Minibinder design against bacterial acyl carrier protein

The binder covered a mostly helical surface of bacterial acyl carrier protein, where a hydrophobic strip of leucine, valine, isoleucine and methionine ran between two groups of acidic side chains. All structures here were computed, and every statement about binding is a prediction drawn from a modeled interface, not a measurement.

Target sequence: MALFDEIKEVIVKELSVEADKVTPEAEFVKDLNADSLDVVELIMALEEKFGVNIPDEEANKIQKVGDVVAFIEAHK

Starting design, an 81-residue minibinder: PFEGLSDEEKKRIVRKEFVELVRERGRRHGYSEDEIEEFIDLLELIDYEILYQFYVRFKKRPGAGDFKRSLPLARAVVRLQ

Folding the sequences together gives this model.
């Protein structure tokens, strides 16, 4: 399964959103109805699933799905 | 109901209620005093806007499984805010 699809499954599960709304351009807060706590919880779930540690400065810059995909690709 | 209260007063009330719930549920679900105190210490560090969101969710979900996830979530909130 492609990395994007794995990340998408986590997002759909954590945010309870429709899979077709999860695109690289989708913003967590604006497009996927996430609040700040939802984003923190999602980051925690992704760190656990992929065995990565997202540095605070990178985590604070995460706004859209593509940001997460790029980070995980670079650090896995 | 926070009508007429300063931001600092609102934060104190929410933190006090959250701490009481953490102690009550932590003991109910069999967590160690060390784990409970860590959670309480973390609550002191969380910004009010996020603390309120967390409190509302925590209060609404009293189960042992929800408590189990809440301590790591508090750690993550402190790290990332």
């Amino acid at each position: 399964m492609a990395l994007f699809d794995e990340i998408k499954e986590v997002i759909v599960k954590e945010l309870s959103v429709e899979a077709d709304k999860v695109t690289p351009e989708a913003e967590f807060v604006k497009d996927l109805n996430a609040d700040s706590l939802d984003v923190v919880e999602l980051i925690m779930a992704l760190e656990e699933k992929f065995g990565v540690n997202i540095p605070d400065e990178e985590a604070n810059k995460i706004q859209k799905v593509g940001d997460v995909v790029a980070f995980i690709e670079a650090h896995k | 109901p926070f009508e007429g209260l300063s931001d600092e007063e609102k934060k104190r009330i929410v933190r006090k209620e959250f701490v009481e719930l953490v102690r009550e549920r932590g003991r109910r679900h069999g967590y160690s005093e060390d784990e409970i105190e860590e959670f309480i210490d973390l609550l002191e560090l969380i910004d009010y806007e996020i603390l309120y969101q967390f409190y509302v969710r925590f209060k609404k979900r009293p189960g042992a499984g929800d408590f189990k996830r809440s301590l790591p979530l508090a750690r993550a909130v402190v790290r990332l805010q």

At the start, R57 in binder helix 3 formed salt bridges with target D35, D38 and E41 and leaned on L37. In binder helix 4, L73 lay against target L37, E41 and M44, and L80 against target V40, I43 and D56. Binder R79 paired with target E47 and D56 and hydrogen-bonded to the backbone of I54. All edits were made in the binder.

Step 1. Q53G with R79V likely disfavored complex formation. No reliable bound pose emerged. Valine could not reproduce the arginine's salt bridges to target E47 and D56, while glycine removed a light touch on target D35, S36 and L37 and may have loosened helix 3. Either edit could have been responsible.

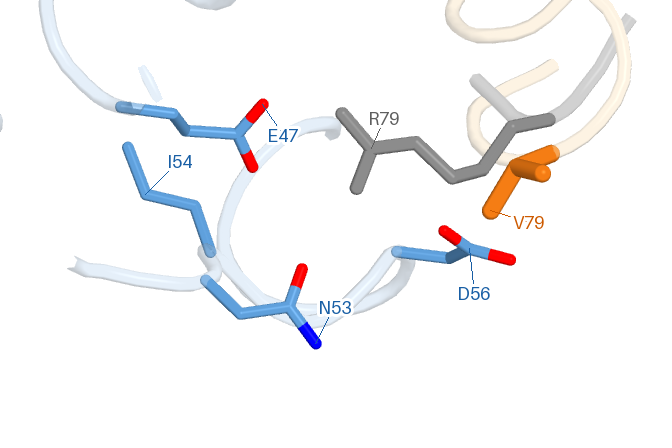
R79V overlaid on the earlier pose, with the old side chain gray, the new one orange, and target E47, N53, I54 and D56 blue. Here and below, any dashes link polar atoms that lie close in one sampled model; some don't hold up in repeat predictions, and the text doesn't count them.

Step 2. Predicted binding with I50M and R79N worsened. I50, in helix 3, had only grazed target L37. Asparagine is polar but short and uncharged, so losing the arginine's reach to target E47 and D56 was the more plausible cause, although the variant could not be placed with confidence.

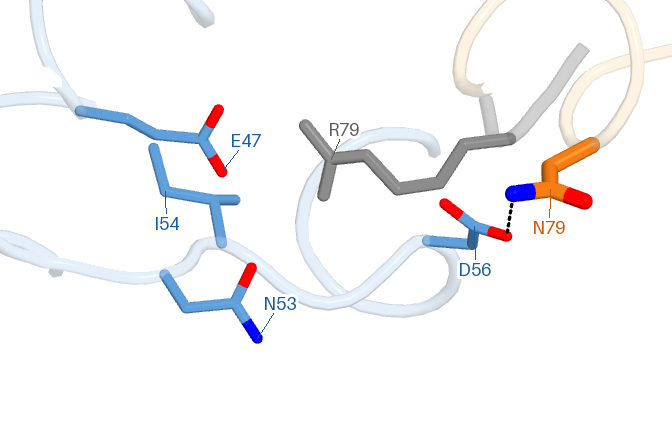
R79N beside target E47, N53, I54 and D56.

Step 3. F54L with V77I, compared with the best design so far, was predicted to reduce affinity. Both original residues had brushed target L37, and V77 also reached target V40. The replacements stayed hydrophobic, yet the pose became uncertain. Such light contacts did not explain the result.

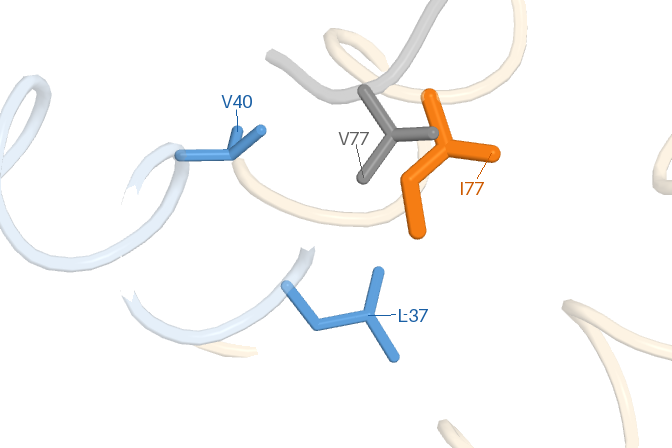
V77I near target L37 and V40.

Step 4. The L73Y and R79Q mutant was expected to bind less avidly than the best design so far. Its position on the target was unresolved. Tyrosine may have fitted poorly where leucine had met target L37, E41 and M44, and glutamine offered no charge to target E47 and D56.

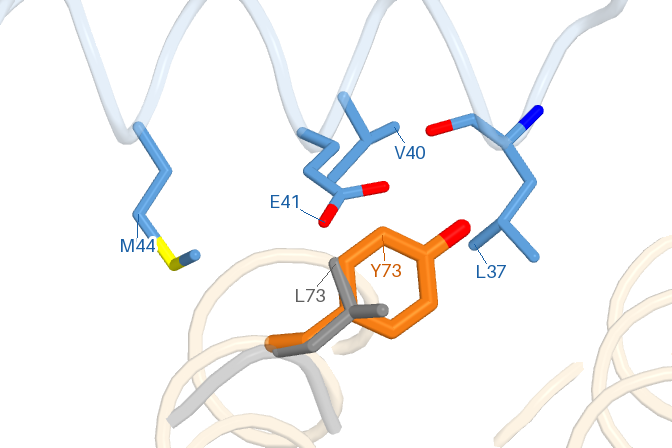
L73Y overlaid on the earlier pose, with target L37, V40, E41 and M44.

Step 5. The binder was changed by D41S and L80M, with no net effect on predicted binding. Binder position 41, in helix 2, made no lasting target contact in either form. M80 kept the packing against target V40 and I43 and exchanged D56 for A59, while binder L73 gained target V40. A flexible hydrophobic residue thus seemed acceptable at position 80, but neither edit was carried forward.

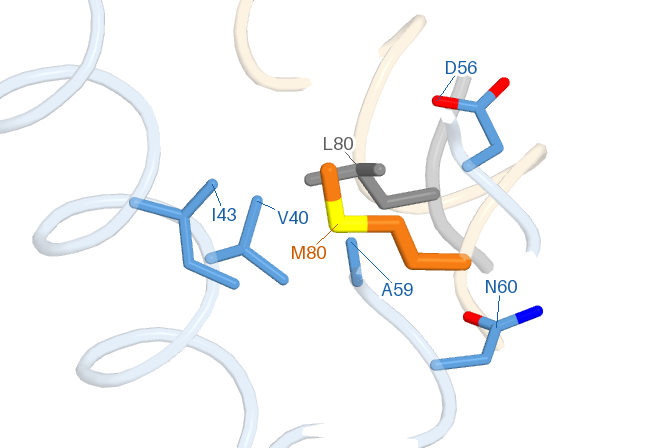
L80M among target V40, I43, D56, A59 and N60.

Step 6. L73H with A76F likely disfavored complex formation. Histidine put a more polar ring over the hydrophobic strip, and phenylalanine added a rigid ring to helix 4 where alanine had skimmed target V40 and M44. Either might have disturbed the fit, but there was no dependable pose to inspect.

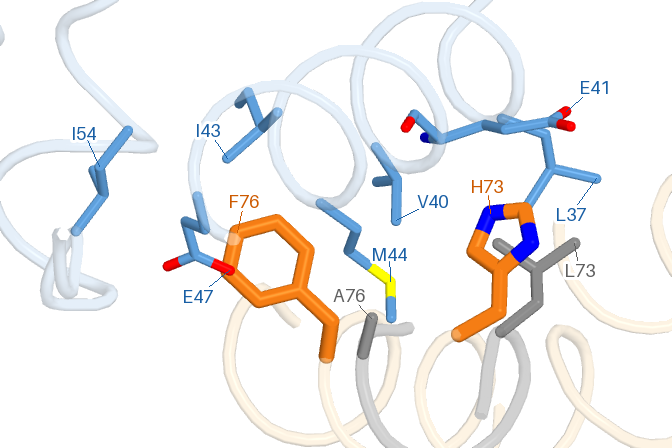
L73H and A76F with target L37, V40, E41, I43, M44, E47 and I54.

Step 7. Modeled binding with F54M and A76I worsened, and no convincing complex formed. Methionine removed the aromatic ring next to target L37. Isoleucine, which branches close to the backbone, may have sat awkwardly against target V40 and M44. The two effects could not be separated.

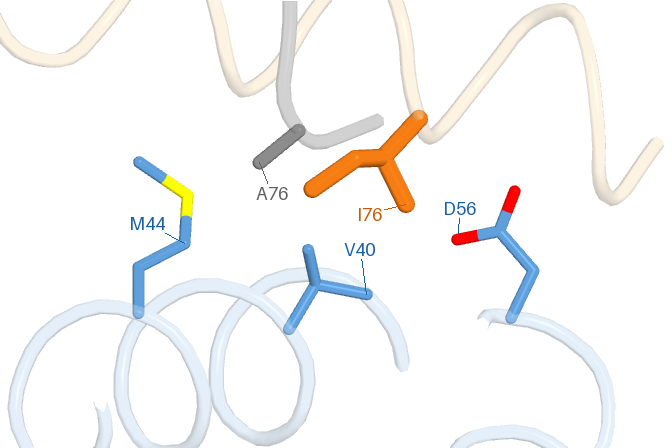
A76I near target V40, M44 and D56.

Step 8. Q53Y with P72Y was predicted to reduce affinity relative to the best design so far. Both sites had been peripheral, with Q53 just reaching target D35, S36 and L37, and P72, in helix 4, just reaching target M44. The two bulky rings came with an uncertain pose, and the old contacts offered no clear reason.

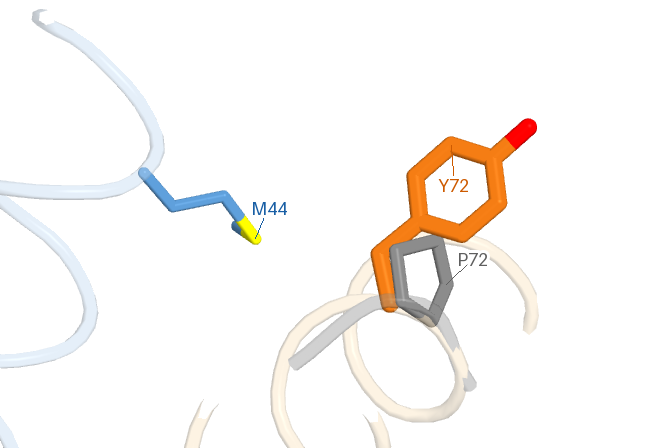
P72Y overlaid on the earlier pose, next to target M44.

Step 9. The R79H and L80M mutant was expected to bind less avidly than the best design so far, and it lacked a reliable pose. Since L80M had been tolerated in step 5, suspicion fell on R79H. Histidine is shorter than arginine and mostly neutral, making it a poor partner for target E47 and D56.

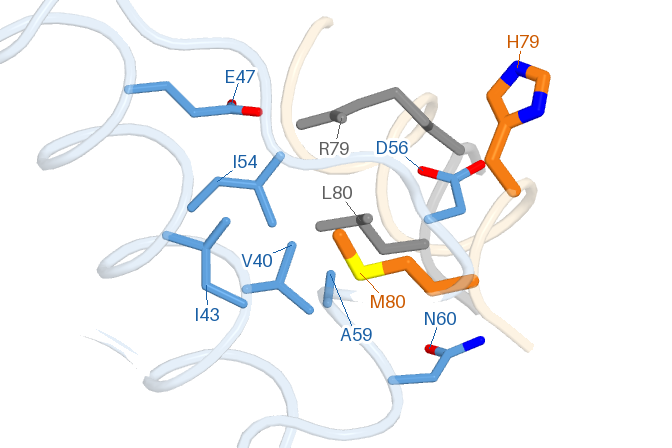
R79H and L80M with target V40, I43, E47, I54, D56, A59 and N60.

Step 10. The binder was changed by L73K and R79K, and predicted binding was impaired. No trustworthy placement was found. K73 brought a charge to a site beside target L37 and M44. K79 kept its charge but lacked the broad guanidinium group that had probably let arginine engage target E47, D56 and the I54 backbone together.

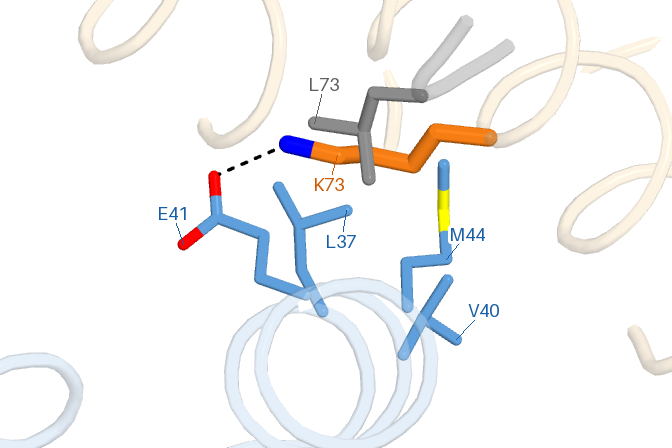
L73K facing target L37, V40, E41 and M44.

Step 11. I50M with R57K likely left complex formation about unchanged. M50 settled against target S36 and L37, and binder Q53 gained packing on L37 and a hydrogen bond to its backbone. K57 retained the salt bridges to target D35 and D38 but lost the one to E41. Gains and losses may have cancelled, and the starting design stayed in place.

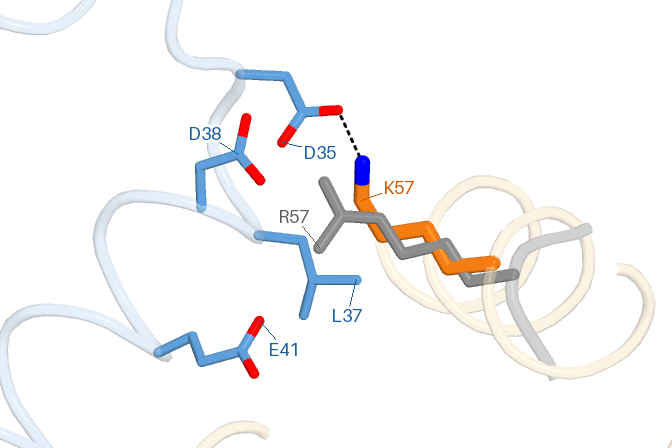
R57K beside target D35, L37, D38 and E41.

Step 12. Computed binding with L73H and R79K worsened, leaving the pose in doubt. Each edit had already appeared in a less favorable pair. Leucine's fit against target L37 and M44, arginine's network around target E47 and D56, or both, were probably hard to replace.

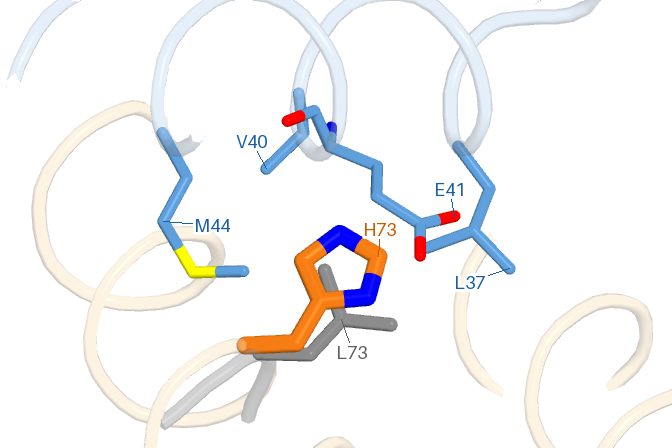
L73H overlaid on the earlier pose, with target L37, V40, E41 and M44.

Step 13. P1N with A76R, compared with the best design so far, was predicted to enhance affinity greatly. Position 1, in a loop, had no stable target contact before or after. Where alanine had hardly reached the target, R76 lay along V40 and M44, formed salt bridges with E47 and D56, and hydrogen-bonded to the I54 backbone. Binder R79 gave up E47 and I54 but packed against D56. Binder L73 traded target M44 for V40, and the L80 backbone gained a hydrogen bond to target N60. Arginine's nonpolar stem and charged tip appeared to suit this border between hydrophobic and acidic surfaces, though A76R was never tested alone. Both edits were carried forward.

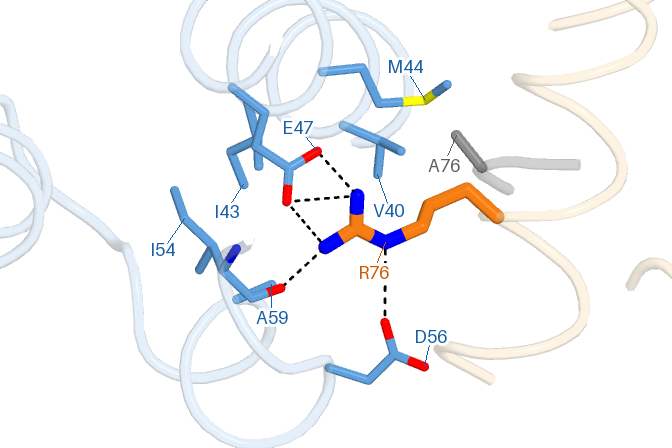
A76R among target V40, I43, M44, E47, I54, D56 and A59.

Step 14. The L73Y and L80D mutant was expected to bind far less avidly than the new best design so far, and it found no settled pose. Both leucines had covered target V40. Aspartate at position 80 removed hydrophobic surface and may have repelled target D56, while tyrosine may have crowded target L37 and E41.

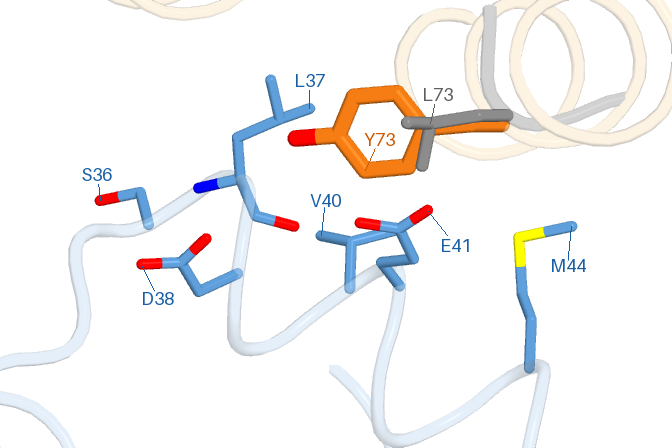
L73Y overlaid on the earlier pose, with target S36, L37, D38, V40, E41 and M44.

Step 15. The binder was changed by R57K and L80K, and modeled binding was impaired. K57 lost target E41, which binder R61 picked up. K80 still lay against target V40 and D56 and hydrogen-bonded to N60, but the leucine's packing and backbone bond to N60 were gone. Binder L73 regained target M44, while R79 stopped packing against D56. A charge beside V40 may have been costly, though the pair did not isolate it.

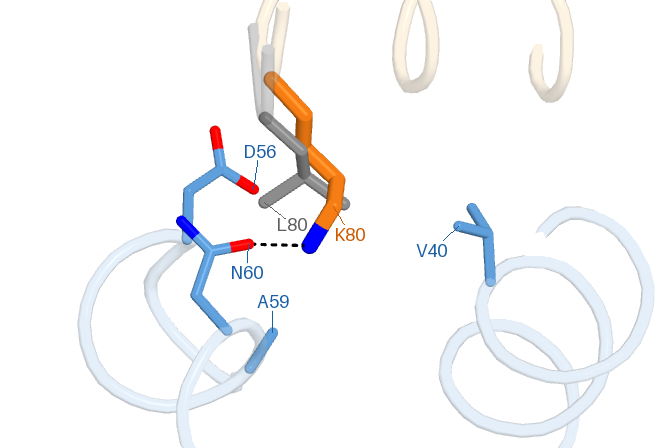
L80K near target V40, D56, A59 and N60.

Step 16. Q53W with F54I likely disfavored complex formation by a wide margin. Q53 had rested on target D35, whereas W53 only grazed L37. Binder I54 kept the contact with target L37. The L80 backbone lost its bond to target N60, although binder R61 gained a salt bridge to E41. The edits may have shifted the binder's seating, but these modest contact changes did not fully explain so large a drop.

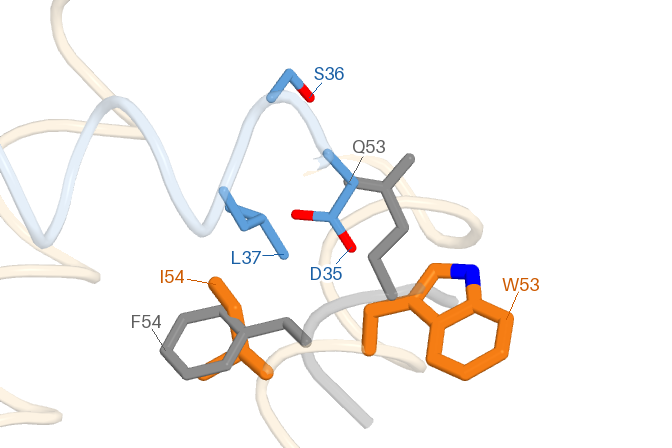
Q53W and F54I beside target D35, S36 and L37.

Step 17. Predicted binding with R57K and F67Y improved, and both edits were kept. K57 held target D35 and D38 but released L37 and E41, and R61, in a binder loop, took over E41. Position 67, in helix 4, made no persistent target contact in either form. Sharing the acidic patch between two basic residues may have helped, but the same arrangement had appeared in step 15 without a net gain, and an indirect effect of Y67 remained possible.

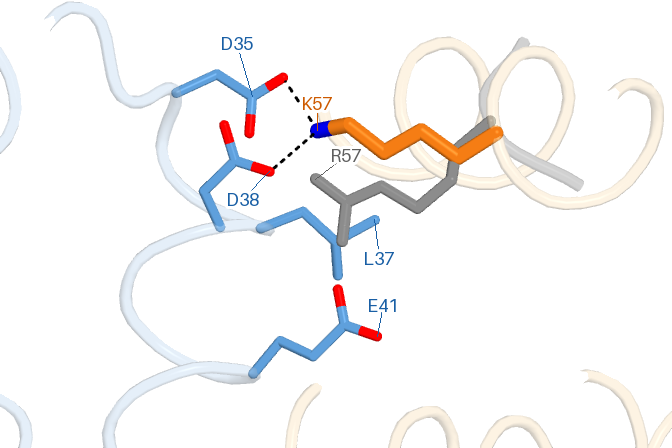
R57K with target D35, L37, D38 and E41.

The best design overall came from step 17 and carried P1N, R57K, F67Y and A76R. It had a confidently modeled interface and was predicted to bind far better than the start.

Final design: NFEGLSDEEKKRIVRKEFVELVRERGRRHGYSEDEIEEFIDLLELIDYEILYQFYVKFKKRPGAGDYKRSLPLARRVVRLQ

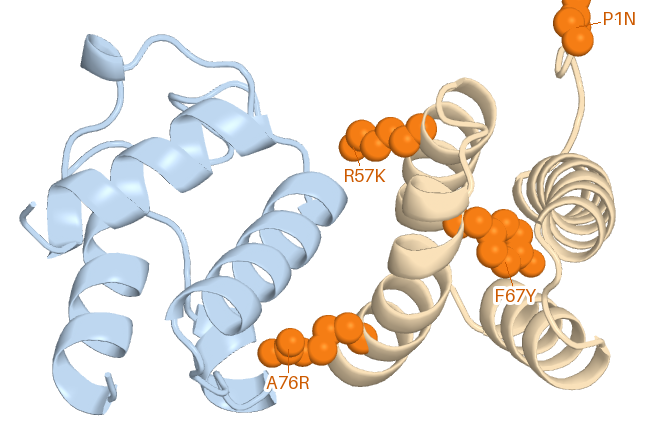
The final complex, with the target pale blue, the binder pale orange and the side chains that differ from the start as orange spheres.

The predictions favored a binder that covered the hydrophobic strip and supplied positive charge at both ends. At one end, binder K57 met target D35 and D38, and R61 met E41. At the other, R76 crossed target V40 and M44 to reach E47, D56 and the I54 backbone, supported by R79 on D56. Between them, binder Q53 and F54 covered target L37, with leucines at 73 and 80 along the strip. Methionine was also tolerated at 80 in the starting design.

The predictions disfavored pairs that replaced R79 in the starting design, put rings or charge at 73, charge at 80, phenylalanine or isoleucine at 76, or glycine or large aromatics at 53, or removed the ring at 54. Because edits always came in pairs, these preferences remained inferences.